# Editing a minibinder against a sigma-70 family sigma factor

The target was a sigma-70 family RNA polymerase sigma factor from *Neorhodopirellula lusitana*.

Target sequence: MNPVSEEKSQDEFVRLLASVTTQLMSYIRILAFNNREDTDEVFQRTCLVLWQKFDQYDADGNFGGWACRTAYFEVLKLRDARRKVQLLGDSAMEALAIAAIPLSEQWSQRRRALVECVEKLDDDHADLIKRRYFDGADVQTIAEASSRSIHSIYRELTRIYGILMRCVETQSWENTV

Starting minibinder: MKISKKFLTRRFLKRFLLDFFLWLLAKTYYKLKGNFDEEDFFENFSEDFFEKDPELKILVEIFEENFFEFFDSN

Modelled complex:
């Protein structure tokens, strides 16, 4: 065992782990259903696994993404080991894990991408978003004011969500600098 | 009507992001269950949509608790 090589590897690992700890804790907390004891245990187990496998980590990779994926599997292992009654099936847990990634990201990056994408909306879509979210009108009020059904308003909103999701995904790639 | 950058407030983003993530969560959930029909989903997505499926209701409750806690902390 080479003490100098191991010490240098430990320093790099600690630095990478520190850079993603807030994101990782937020991600685990979501998957552990806000249970503080389970969150702490999964975090500890995740850190151990990340250290044990650190020599396999691709330096060009996404450490935060790797850490979150590792944590997801540690949550599943904890569930099985404790024989807990599972409230959610596998598909629901996976859906939560997918949604937890963008929620656990830093606010400033998410806001910046979203603002840019909202500015690209056409006038009709931008007007609906403004009325719903800036003016605070509920969907019933918007539907009545425009002589449209509630379903028509929700359908337009979901189309806008799809447009913004595709736009933000593109902007997130460009904003990693 | 254009939305000015100065009016994209924290309150606006909070309200929008919650609805956006709930929509994403519901869409992803049904896709992974293998019974996703995009046209049926868009036609029936509404405020009451989350009350129709007990598992989805639990999922939404967990997500909302975390969303408000994390959003208000950031």
């Amino acid at each position: 065992m080479n003490p100098v090589s191991e010490e240098k590897s430990q320093d790099e690992f600690v630095r990478l782990l520190a850079s993603v700890t807030t994101q990782l804790m937020s991600y685990i907390r979501i998957l552990a259903f806000n249970n503080r004891e389970d969150t702490d245990e999964v975090f500890q187990r995740t850190c151990l696994v990340l250290w044990q496998k650190f020599d396999q980590y691709d330096a060009d990779g996404n450490f935060g993404g790797w850490a979150c994926r590792t944590a997801y599997f540690e949550v599943l292992k904890l569930r099985d080991a404790r024989r807990k009654v599972q409230l959610l099936g596998d598909s629901a847990m996976e859906a939560l894990a997918i949604a937890a990634i963008p929620l656990s990201e830093q606010w400033s990056q998410r806001r910046r991408a979203l603002v840019e994408c909202v500015e690209k909306l056409d006038d009709d879509h931008a007007d609906l978003i403004k009325r719903r979210y800036f003016d605070g009108a509920d969907v019933q009020t918007i539907a009545e004011a425009s002589s449209r059904s509630i379903h028509s308003i929700y359908r337009e909103l979901t189309r806008i969500y799809g447009i913004l999701m595709r736009c933000v995904e593109t902007q997130s790639w460009e904003n990693t600098v | 009507m254009k939305i000015s950058k100065k009016f994209l407030t924290r309150r606006f983003l909070k309200r929008f992001l919650l609805d956006f993530f709930l929509w994403l969560l519901a869409k992803t959930y049904y896709k992974l269950k293998g019974n996703f029909d995009e046209e049926d989903f868009f036609e029936n997505f509404s405020e009451d949509f989350f009350e129709k499926d007990p598992e989805l209701k639990i999922l939404v409750e967990i997500f909302e608790e975390n969303f408000f806690e994390f959003f208000d902390s950031n």

All structures and binding outcomes here were predicted by computation, and none was measured.

## Round 1: E47->K

The edit reversed the charge of binder loop residue E47, which made a backbone hydrogen bond to target Y154. It was annotated as neutral for predicted affinity, so the starting design remained the reference, the best design so far. K47 had no lasting target contact, suggesting that the bond was dispensable.

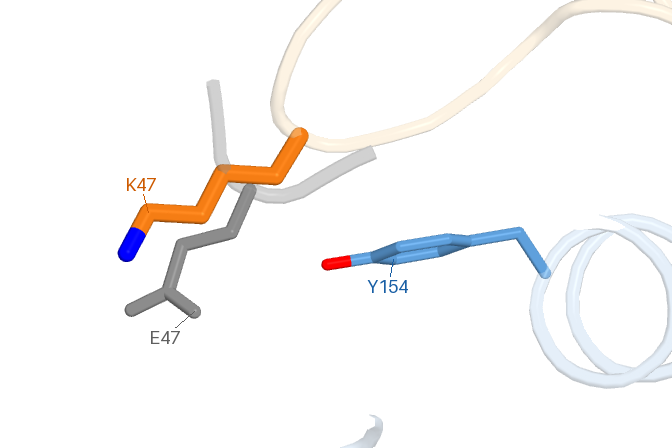
E47->K beside target Y154, with the old side chain gray, the new one orange and the target blue. Here and below, any dashes link polar atoms that lie close in one sampled model; the text goes by what most predictions agree on, which may be fewer bonds.

## Round 2: F70->Y

F70, in binder helix 3, lay against target S26 and L103. Compared with the reference, F70->Y was predicted to preserve affinity, and it was not kept. Y70 traded L103 for target I30, apparently an even exchange, while binder E47 gained a hydrogen bond to target Y154.

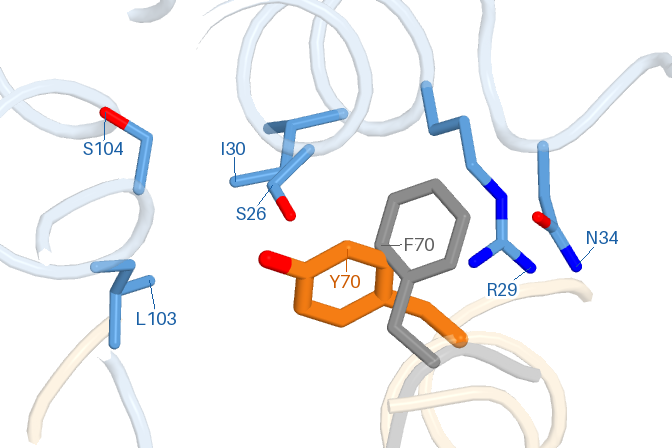
F70->Y among target residues including S26, I30 and L103.

## Round 3: E55->L

E55, in binder helix 3, hydrogen-bonded to the backbone of target G89 and touched A92. The E55->L variant showed poorer predicted binding and was dropped. It could not be placed reliably on the target, so its contacts were unknown. Leucine's side chain cannot form hydrogen bonds, and the edit may have removed an anchor to the target loop.

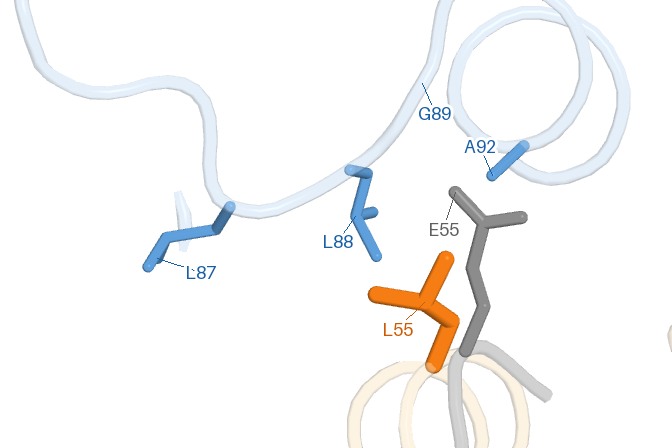
E55->L near target L87, L88, G89 and A92.

## Round 4: T28->S

T28, in binder helix 1, rested on target A95 and I98. At a glance, T28->S seemed neutral for modelled binding, and the reference stood. Serine reached both residues, so threonine's extra methyl group probably added little.

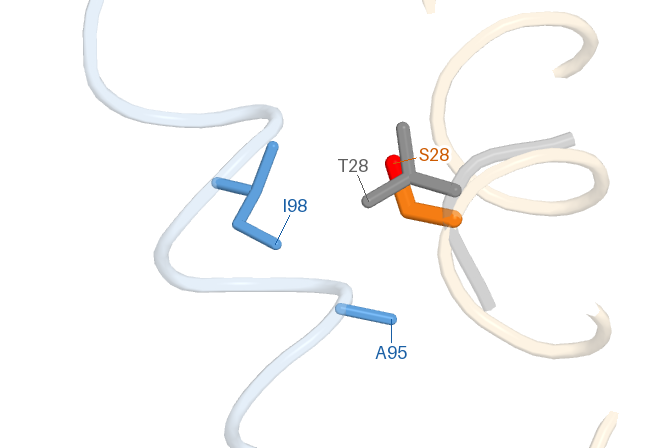
T28->S beside target A95 and I98.

## Round 5: E47->Y

Tyrosine replaced binder E47, the loop residue with a backbone bond to target Y154. The prediction marked the edit as affinity-neutral, and it was set aside. Y47 leaned on Y154. Elsewhere, binder I58 met target K84 and L87, and binder E61 formed a salt bridge with K84. Lost contacts with target V115 and F33 may have offset these gains.

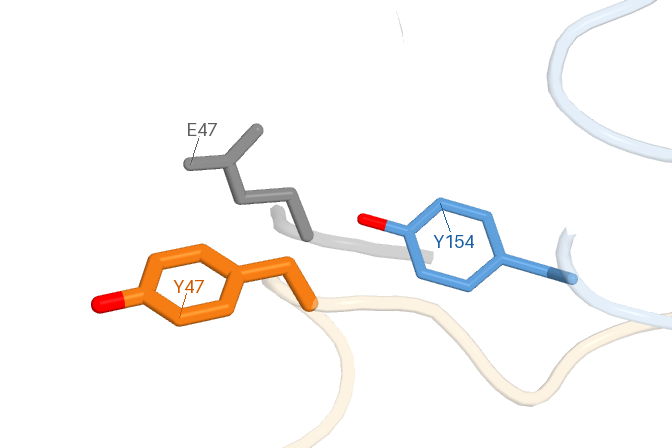
E47->Y beside target Y154.

## Round 6: F7->Q

F7, in the binder's N-terminal loop, touched target F134. F7->Q was predicted to match the reference's affinity and was not adopted. Q7 found no stable partner, and binder K5 lost target E119, suggesting that neither contact contributed much.

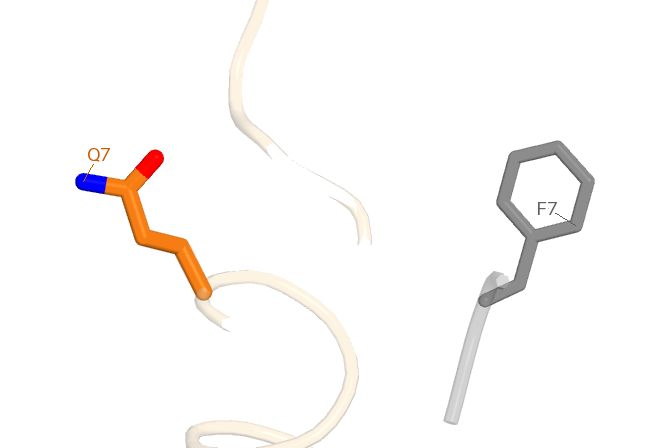
F7->Q, with the old binder overlaid on the new pose and no target residue near enough to draw.

## Round 7: K5->Q

Binder K5, in the same loop, lay against target E119. The K5->Q variant showed unchanged computed binding, leaving the reference in place. Q5 touched target V115 and made a backbone hydrogen bond to E119, so the positive charge appeared unnecessary. Binder F21 also gained target W107, while binder F42 lost target T158.

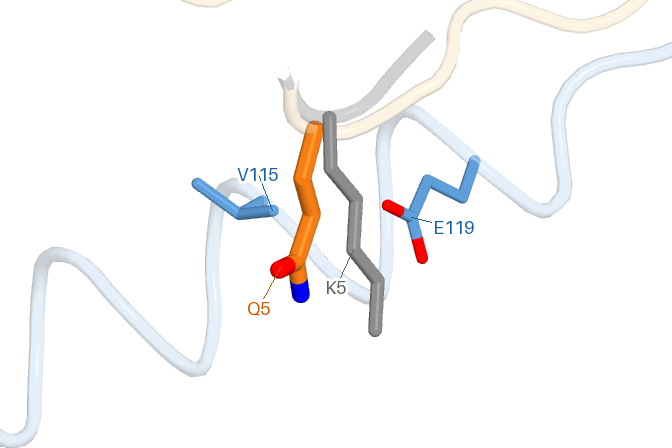
K5->Q beside target V115 and E119.

## Round 8: F63->M

F63, in binder helix 3, sat against target L96 and L103. On a quick reading of the prediction, F63->M seemed binding-neutral, and it was not retained. Methionine only grazed target A99 and L103, but binder L25 picked up A99, perhaps compensating for the lost ring.

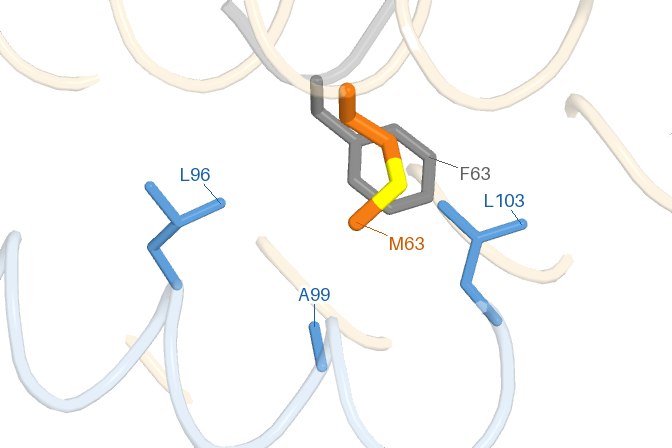
F63->M near target L96, A99 and L103.

## Round 9: S46->N

Binder loop residue S46 touched target Y154. S46->N was annotated as neutral for expected affinity, and the reference held. Asparagine, also small and polar, kept that contact. New links from binder I3 to target V118 and from binder E47 to Y154 brought no evident benefit.

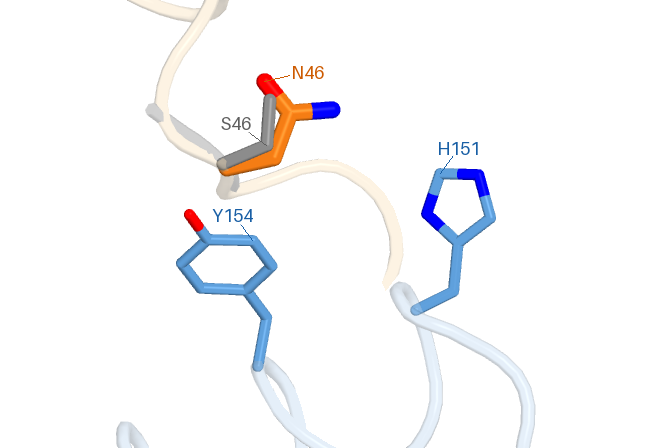
S46->N near target H151 and Y154.

## Round 10: N66->Q

The edit lengthened N66, which touched target I30 from binder helix 3. Compared with the reference, N66->Q was predicted to enhance affinity, and this design became the new reference.

Q66 itself made no persistent target contact. Binder I58 gained target K84 and L87, binder E61 formed a salt bridge with K84, and binder I62 left target F33. Helix 3 may have settled more favorably, but the same changes accompanied E47->Y without benefit, so the contacts did not explain the result.

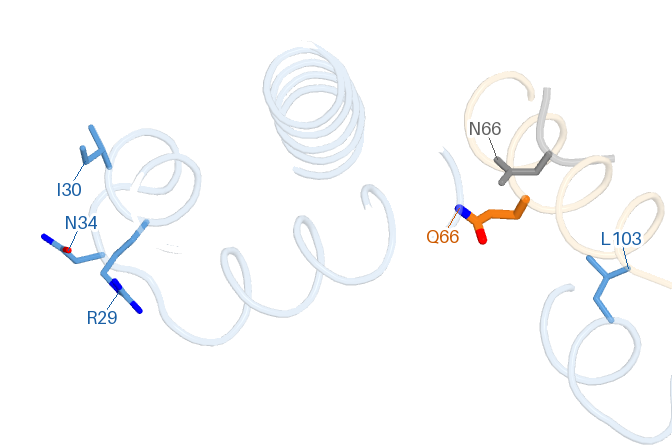
N66->Q near target R29, I30, N34 and L103.

## Round 11: M1->L

In the new reference, binder M1 made a backbone hydrogen bond to target D123. The M1->L variant showed similar predicted binding and was not kept. Leucine added a contact with target D127 and retained the bond, which probably depended little on the side chain.

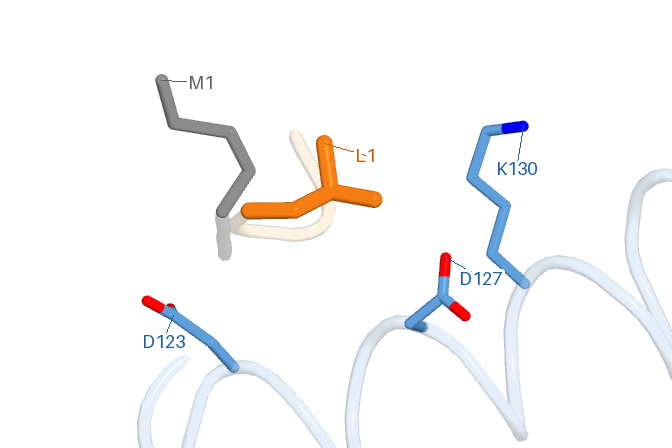
M1->L near target D123, D127 and K130.

## Round 12: E43->I

E43, in binder helix 2, only brushed target H151 in this reference. At first pass, E43->I seemed neutral for modelled binding, so glutamate stayed. Isoleucine lay against target R155 instead, plausibly exchanging one minor contact for another.

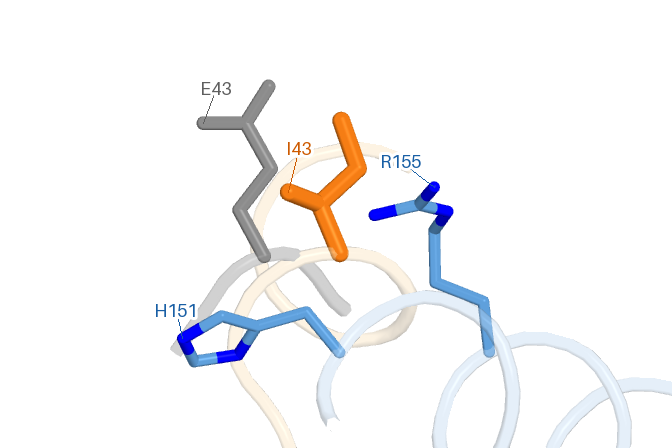
E43->I near target H151 and R155.

## Round 13: T28->S

This edit recurred with Q66 present and binder T28 still against target A95 and I98. The computed annotation was again affinity-neutral, and threonine stayed. Serine touched only A95, while binder E43 gained a hydrogen bond to target H151. The methyl group again looked optional.

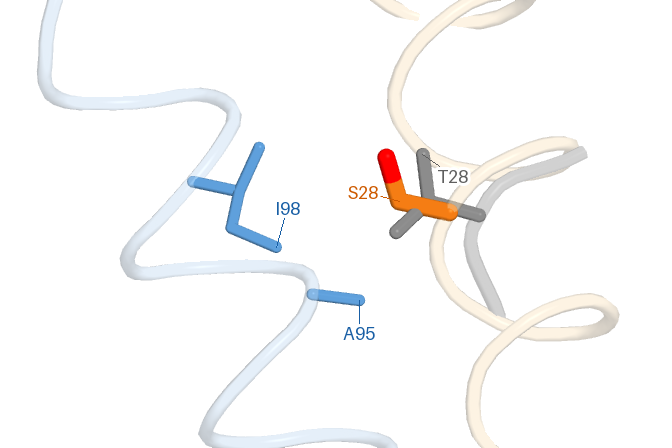
T28->S with target A95 and I98.

## Round 14: F7->W

Binder F7 now lay against target K130 and F134. Relative to the reference, F7->W was predicted to preserve affinity, and it was not carried forward. The larger ring also reached target V118, A126 and I129, but binder I3 lost A126 and I129. Tryptophan seemed mostly to take over surface that its neighbor had already covered.

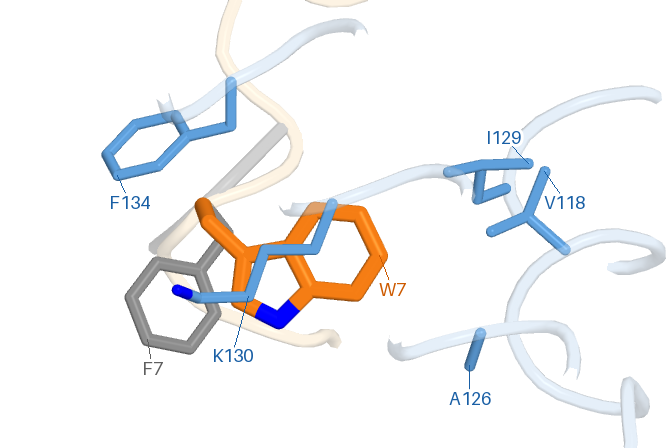
F7->W among target V118, A126, I129, K130 and F134.

## Round 15: F12->I

F12, in binder helix 1, nestled against target I129, Y133 and F134. The F12->I variant showed essentially unchanged predicted binding, and the reference stood. Isoleucine lost I129 but held both aromatic partners, suggesting that a smaller hydrophobic residue sufficed.

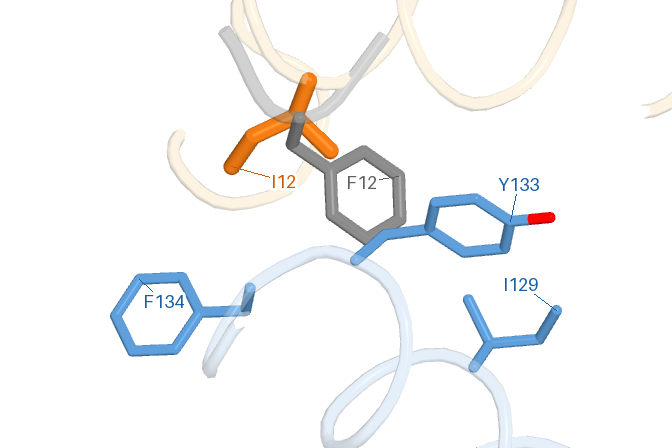
F12->I beside target I129, Y133 and F134.

## Round 16: K27->Y

K27, in binder helix 1, had no regular partner on the target. In the prediction, K27->Y seemed to help binding greatly, and it joined Q66 in the reference.

Y27 settled against target M165. Binder F20 also gained target L164, and binder W23 hydrogen-bonded to target T158. An aromatic ring probably suited the nonpolar methionine better than a charged lysine did, extending the neighboring hydrophobic patch. This apparently outweighed the contacts that binder F16, L32 and S46 lost with target Y161, S91 and Y154, respectively.

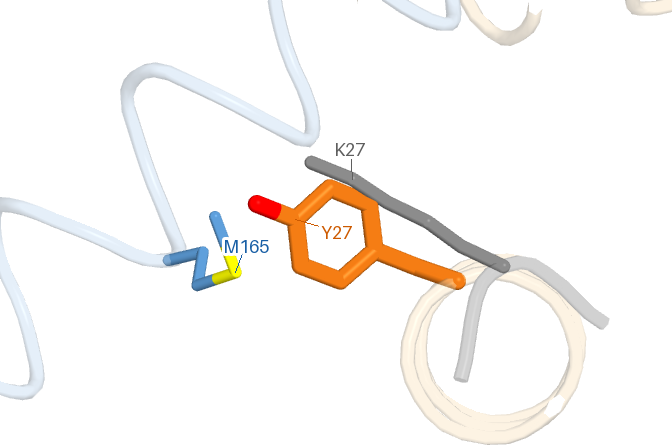
K27->Y beside target M165.

## Round 17: F21->Y

The edit added a hydroxyl to F21, which touched target P102 and W107 from binder helix 1. F21->Y was annotated as enhancing predicted affinity and entered the reference.

Y21 kept P102 but lost W107. At the binder's N-terminus, M1 gained a backbone hydrogen bond to target K130, which binder I3 now also touched. The hydroxyl may have suited a partly exposed site, but it made no hydrogen bond to the target, and the local contacts left the gain unexplained.

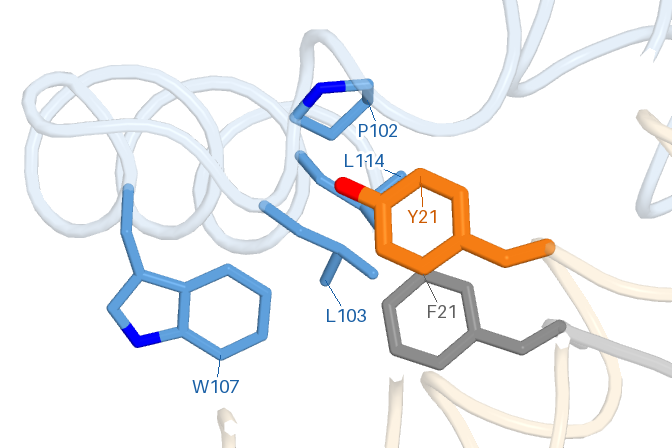
F21->Y near target P102, L103, W107 and L114.

## The resulting design and the target's preferences

The best design carried N66->Q, K27->Y and F21->Y. Its predicted binding was far better than that of the starting design, and its interface was modelled with confidence.

Final sequence: MKISKKFLTRRFLKRFLLDFYLWLLAYTYYKLKGNFDEEDFFENFSEDFFEKDPELKILVEIFEEQFFEFFDSN

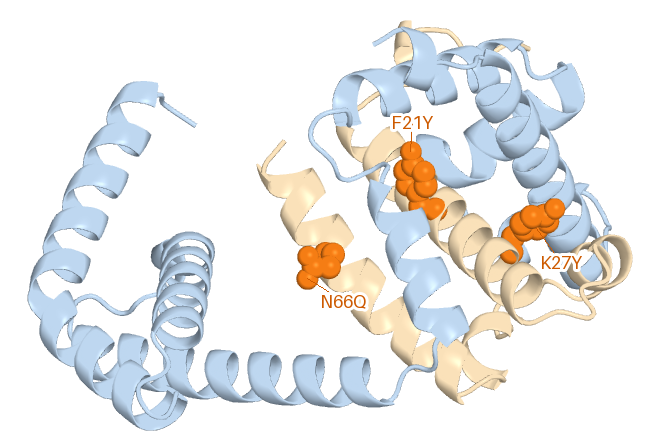
The whole final complex, with the target pale blue, the binder pale orange and the side chains changed from the start as orange spheres.

The predictions favored a broad hydrophobic face on binder helix 1. There, F12, F16 and L17 covered target residues including L114, I129 and Y133, while binder F20, W23, L24 and Y27 gathered around target M165. In binder helix 3, I58, L59, I62, F63, F67, F70 and F71 followed the target from K84 to W107. Most of these positions were never edited, so their importance was inferred from contacts alone.

Among the edited binder positions, the predictions favored tyrosine at 27 most strongly, along with tyrosine at 21 and glutamine at 66 for less clear reasons. They also favored keeping glutamate at 55, within hydrogen-bonding reach of the target G89 backbone. Binder positions 1, 5, 7, 12, 28, 43, 46, 47, 63 and 70 tolerated the substitutions tried without improving.

The predictions argued against replacing the polar anchor at 55 with a hydrophobic residue such as leucine, and offered no reward for enlarging position 7 over surface already covered. Their clearest preference was for turning an unengaged residue beside the hydrophobic patch into an aromatic partner for target M165.